User: The target is a GrpB family protein from Cytophagales: MTWAEILYRKKMKVELHPFNKDWKNLFDIEKDLLSSTIQNSDIQIEHIGSTAIEGLSAKPIIDILIGVPDFSKANDFIAPIKTCNYTYISVYEDTMPYRRFFTKSTENKRTHQIHMVELNYPFWIRHLAFRNYLREHQEEKEAYNLIKSELSEKDWDDINDYAEAKTEFIRAIEYKAGIREW
The starting design is this nanobody: QVQLVESGGALVQPGGSLRLSCAASGFTVSKAFTRWYRQAPGKEREWVAAIGPFVGSPTYEDSVKGRFTISRDDARNTVYLQMNSLKPEDTAVYYCAAEEFRLDGGGIIGPPYLHWGQGTQVTVSS

In silico complex, binder last:
Amino acid sequence: MTWAEILYRKKMKVELHPFNKDWKNLFDIEKDLLSSTIQNSDIQIEHIGSTAIEGLSAKPIIDILIGVPDFSKANDFIAPIKTCNYTYISVYEDTMPYRRFFTKSTENKRTHQIHMVELNYPFWIRHLAFRNYLREHQEEKEAYNLIKSELSEKDWDDINDYAEAKTEFIRAIEYKAGIREW
Amino acid sequence: QVQLVESGGALVQPGGSLRLSCAASGFTVSKAFTRWYRQAPGKEREWVAAIGPFVGSPTYEDSVKGRFTISRDDARNTVYLQMNSLKPEDTAVYYCAAEEFRLDGGGIIGPPYLHWGQGTQVTVSS
């Protein structure tokens, strides 16, 4: 058995951390950096994902949503964002042409992700609706914590299968938040 | 069978007003992402305004803010561009374009269908 075969068979564990109140501060620092670098008052920058929801366990990765009003100009923002120590990741654009994706890592661990989309595009609407609903509905927040905890105890061959296992819950929350027959 | 049809373009004097219409058939415009563009002779097409699905707030290019208003009439399946305080620099062919999202009961699947209108001429001149 080769080293490549051994590495390919290694199961992946999802690392969940209890809610950390410093996640908001980490987002705020990054938002200030991005705002001062991009210098465009029409851009909106939002904290999304589980780290944006008080009391929710999460992978300790700060998800940042940037909304631009004219996405035909989205490539103009790539160079400024890279000066904030982000890496531009273009490989997903074949299936997600509506998004520009960036990552930031410290000591080879991912710490931040930027999703840049057009303001009011479905990606923008869905992610904010999900965040806002869970911020206001403790029962669903606790249910999501439980689902994530149960799934994190499993060994995964592909981290994307972990993300898929949460999809039914996420769609139910979107429905409750008013994103129904879209 | 799917169509976007612009109308309302005309010759007007500077300071005048026009209302452009973008009538959709074959898909529901309130569930689409709709944009207005314009293209002046010899220039690249530029974005003017957008309105998202559902309760998405309108957005505008800087030079038209406060003068142009994009809106949607769901009963008529039509998007409008109200243009006030028109300037010669607003002279262009105006196009609407809509992204119709593909839906599978539980969500959006795949890339959207992109629909374009044929354009309507707006001329601002004395």
How does it sit on the target?

Expert: Every structure and outcome here is computed, and none is confirmed by experiment. Numbering is sequential along each chain.

In the binder's CDR1, Phe33 rests against target Glu118, Asn120 and Tyr121, and Arg35 forms a salt bridge with that glutamate. CDR2 meets target Leu119, Asn120, Ile125 and Trp182, while CDR3 covers target Tyr121, Pro122 and Trp182. In the framework, Trp47 lies against target Pro69 and Asp70, and Lys65 pairs with target Asp42.

User: Can I109P be regarded as beneficial for engaging the target?

Expert: No, it is predicted to be detrimental. Ile109 in CDR3 has no stable target contact, yet the mutant cannot be placed with confidence. Contacts don't explain this, though proline may distort the loop. The starting design remains the parent, the best so far.

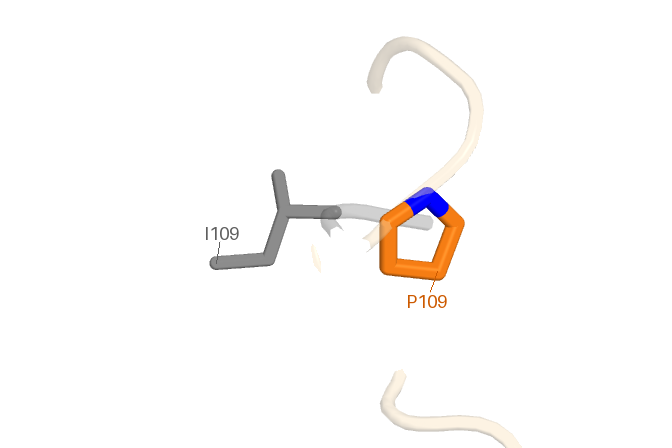
I109P, with the old side chain gray and the new one orange; target residues, blue in close-ups, are too distant to appear. Here and below, any dashes link polar atoms that lie close in one sampled model; some don't hold up in repeat predictions, and the text doesn't count them.

User: Good or bad for binding: G52T?

Expert: Very bad, by prediction. Gly52 in CDR2 just grazes target Asn120, and the mutant has no reliable binding pose. There may be no room for a branched side chain, and glycine stays.

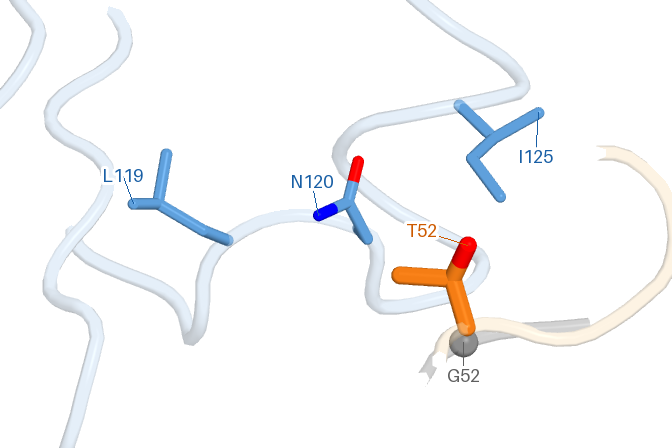
G52T with target Leu119, Asn120 and Ile125.

User: Is the binder improved by E99F+G106Y, both in CDR3?

Expert: It appears not; predicted binding worsens sharply. Binder Glu99 hydrogen-bonds to and rests against target Tyr121, while binder Gly106 brushes target Arg171. The mutant's placement is uncertain. Phenylalanine cannot make that hydrogen bond, but neither substitution can be blamed alone, and both are dropped.

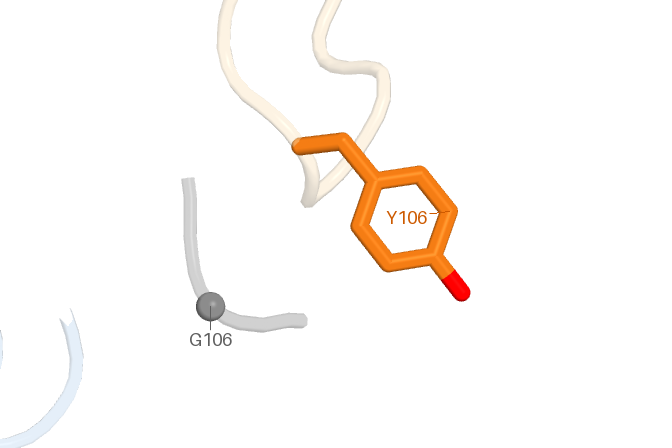
G106Y, with no target residue near enough to draw.

User: Is A50L+T59P likely to hurt the interaction?

Expert: Yes, it is predicted to hurt. In CDR2, Ala50 skims target Glu118 and Thr59 leans on target Leu119. The mutant finds no convincing pose, perhaps through crowding by leucine or backbone strain from proline. The parent stands.

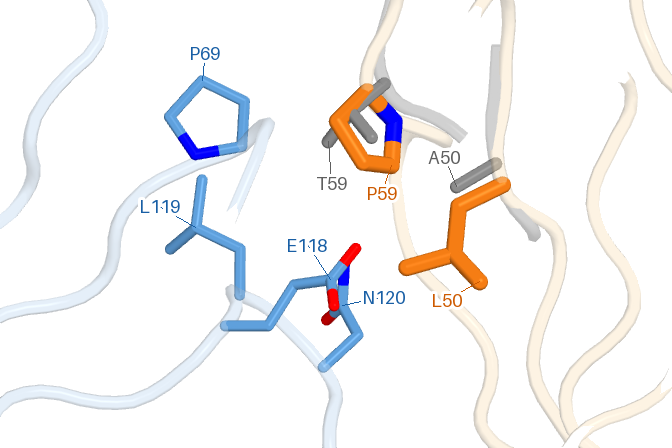
A50L+T59P with target Pro69, Glu118, Leu119 and Asn120.

User: Does G106L tend to improve or spoil binding?

Expert: It tends to improve predicted binding. Where the binder's glycine only brushes target Arg171, leucine settles against target Thr167, probably giving CDR3 useful nonpolar contact with that helix. Binder Lys31 also gains a salt bridge with target Glu181. This mutant becomes the parent.

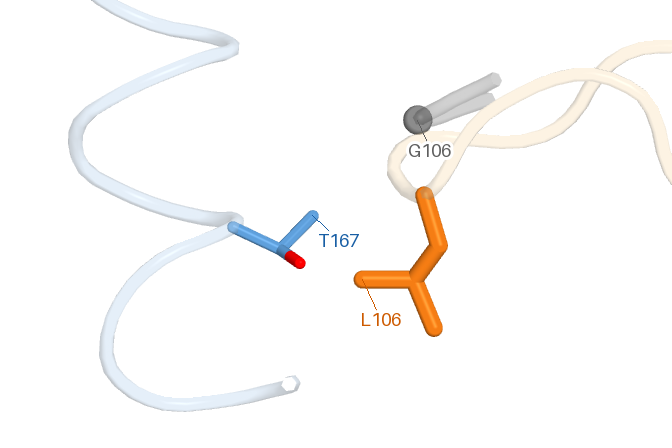
G106L with target Thr167.

User: Does G56R push affinity up or down?

Expert: Far down, in the prediction. Gly56 in CDR2 lightly touches target Asn120, and with arginine no dependable pose emerges. The loop may need glycine's small size or flexibility, and the parent keeps it.

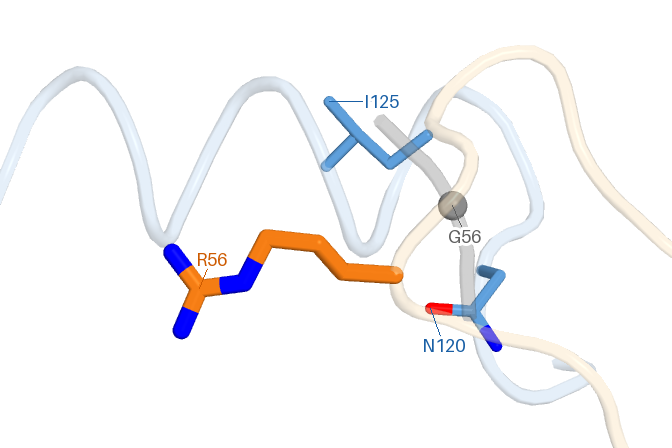
G56R with target Asn120 and Ile125.

User: Can G105P be considered beneficial?

Expert: Yes, it is predicted to be beneficial. Gly105 in CDR3 grazes target Arg171, whereas proline makes no lasting contact, so contacts don't explain the gain. Proline may steady a useful loop shape. It joins G106L in the parent.

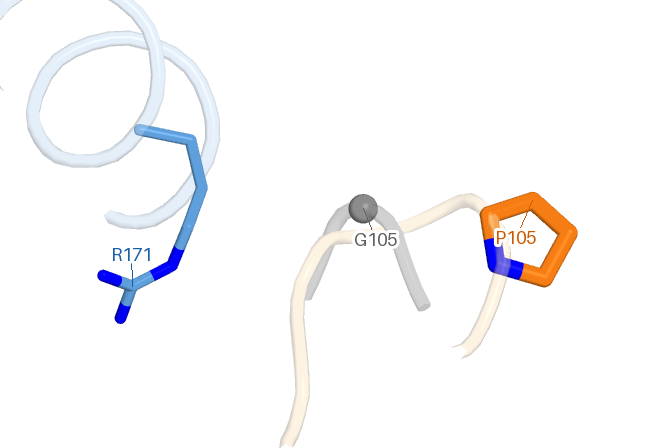
G105P with target Arg171.

User: Good or bad for binding: I109W?

Expert: Bad, as modelled. In the current parent, Ile109 lies against target Pro122 and Arg126. Tryptophan keeps the arginine contact but trades the proline for target Trp182. Binder Gly107 loses its backbone hydrogen bond to target Arg126, and binder Thr59 leaves target Pro69. The large ring seems to shift the fit, and isoleucine stays.

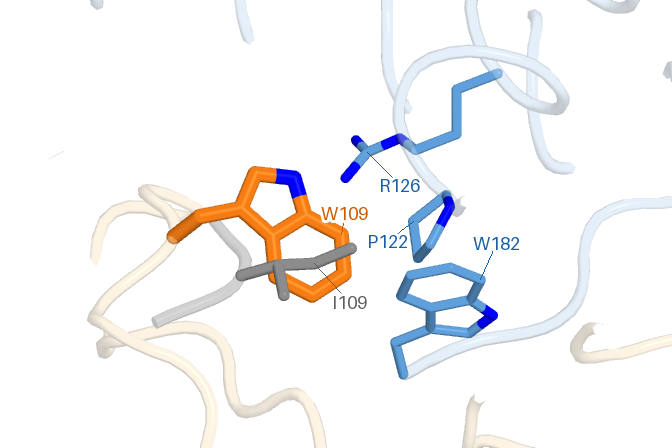
I109W with target Pro122, Arg126 and Trp182.

User: Is the binder improved by S57L?

Expert: It appears so; predicted binding strengthens. This CDR2 position keeps its backbone hydrogen bond to target Asn120, and leucine adds packing against the same residue. Binder Thr59 loses contact with target Pro69, but binder Ile109 gains packing and a backbone hydrogen bond with target Tyr98, and binder Pro111 meets target Thr95. Both loops may be seated better, and S57L is carried forward.

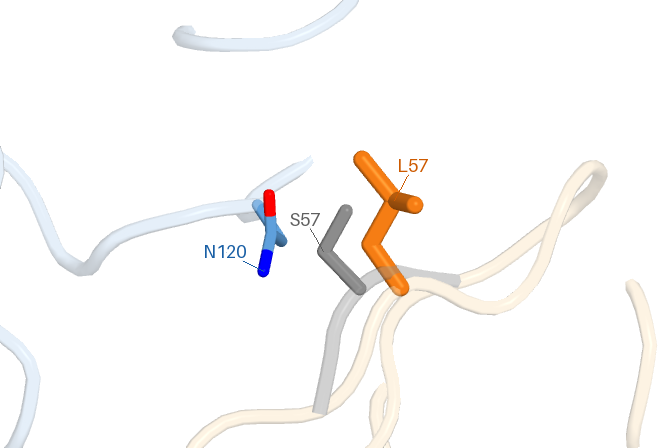
S57L with target Asn120.

User: Is L103P likely to hurt the interaction?

Expert: Yes, it is expected to hurt badly. Both leucine and proline at this CDR3 position touch target Trp182, and binder Pro53 gains contact there too. However, binder Pro111 comes away from target Thr95 and Pro97, suggesting that the substitution reshapes the loop further along. Leucine stays.

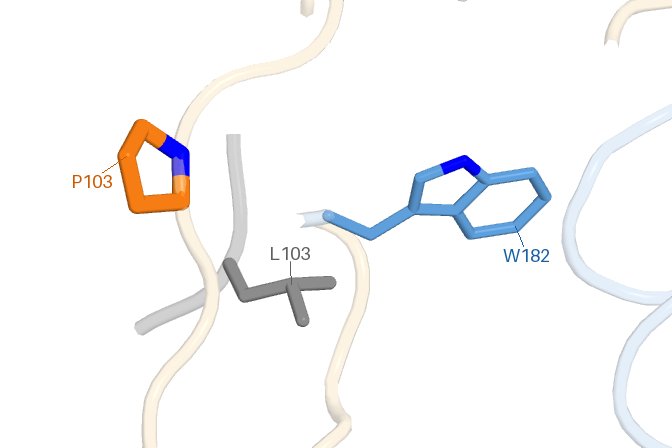
L103P with target Trp182.

User: Does R35F tend to improve or spoil binding?

Expert: It spoils predicted binding severely. Binder Arg35 pairs with target Glu118, and the mutant cannot be reliably positioned. An uncharged ring presumably leaves that acid without a partner. The parent keeps arginine.

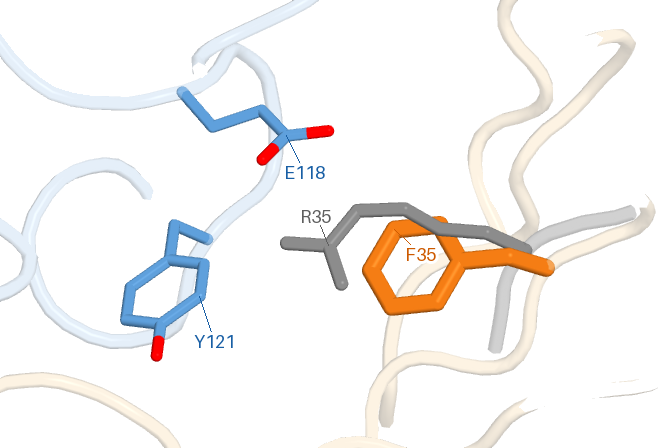
R35F with target Glu118 and Tyr121.

User: On the current parent, does I109P push affinity up or down?

Expert: Steeply down, by prediction. Binder Ile109 now nestles among target Tyr98, Pro122, Arg126 and Trp182, with a backbone hydrogen bond to the tyrosine. The mutant has no trustworthy pose. Proline restricts the backbone and lacks an amide hydrogen, which probably costs more now that this position is engaged. The parent is unchanged.

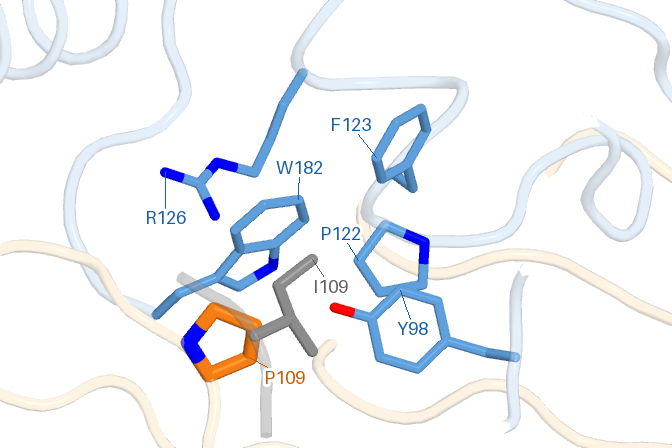
I109P with target Tyr98, Pro122, Phe123, Arg126 and Trp182.

User: Can G110S be regarded as beneficial?

Expert: No, it is predicted to be strongly detrimental. Gly110 in CDR3 skims target Thr95 and Tyr98, while serine holds no steady contact. Binder Ile109 loses its hydrogen bond to target Tyr98, binder Pro111 leaves target Thr95, and binder Phe54 leaves target Ile179. Glycine may allow a bend that positions its neighbours, and it stays.

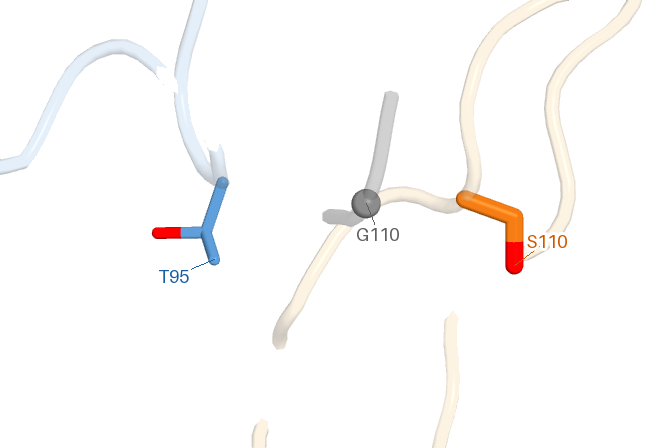
G110S with target Thr95.

User: Good or bad for binding: P58G+R102K?

Expert: Good, according to the prediction. Position 58 in CDR2 grazes target Asn120 before and after, and position 102 in CDR3 has no stable contact either way. Contacts don't explain the gain, and neither substitution can take sole credit. Both enter the parent.

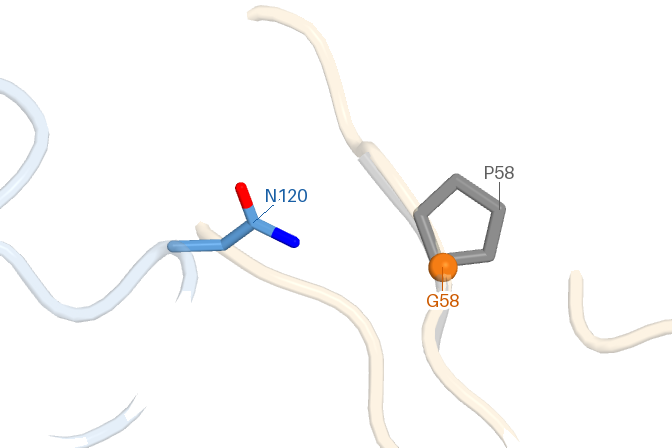
P58G with target Asn120.

User: Is the binder improved by G110M?

Expert: It appears not; computed binding worsens. Methionine gives up glycine's light touch on target Thr95 and Tyr98. Binder Ile109 again loses its hydrogen bond to target Tyr98, and binder Pro111 leaves target Thr95 and Pro97. As with serine, a side chain here seems to disturb the loop, so the parent stands.

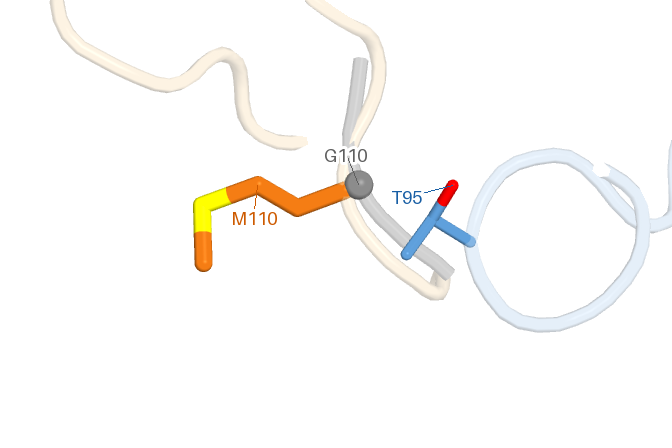
G110M with target Thr95.

User: Which design is best overall?

Expert: The one carrying S57L+P58G+R102K+G105P+G106L, which has a confidently modelled interface and is predicted to bind far better than the start: QVQLVESGGALVQPGGSLRLSCAASGFTVSKAFTRWYRQAPGKEREWVAAIGPFVGLGTYEDSVKGRFTISRDDARNTVYLQMNSLKPEDTAVYYCAAEEFKLDPLGIIGPPYLHWGQGTQVTVSS

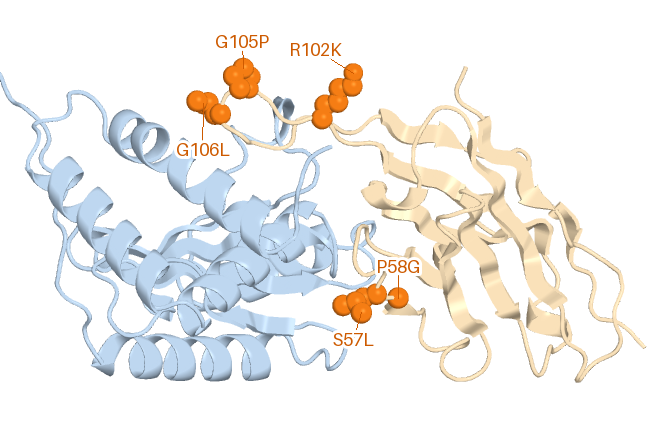
The final complex, with the target pale blue, the binder pale orange and the side chains that differ from the start as orange spheres.

User: What does this target want from a binder?

Expert: The predictions favor a binder that surrounds the target stretch from Glu118 to Pro122. On the binder, that means a positive charge at Arg35, aromatic rings at Phe33 and Phe101, a hydrogen-bonding partner at Glu99, and packing from Leu57 and Thr59. The binder's nonpolar Phe54, Phe101 and Leu103 cover target Trp182. The roles of the phenylalanines, Glu99 and Thr59 rest on contacts, since none is changed alone.

In CDR3, they favor Pro105 and Leu106, possibly for loop shape, as neither holds a firm contact in the final complex. They also favor binder Ile109, Gly110 and Pro111, which lay an aliphatic side chain, a backbone hydrogen bond and a small ring along target Thr95, Pro97 and Tyr98.

On the binder, they argue against replacing Arg35 with a nonpolar ring, adding side chains at Gly52, Gly56 or Gly110, and placing proline at 103 or 109 or tryptophan at 109.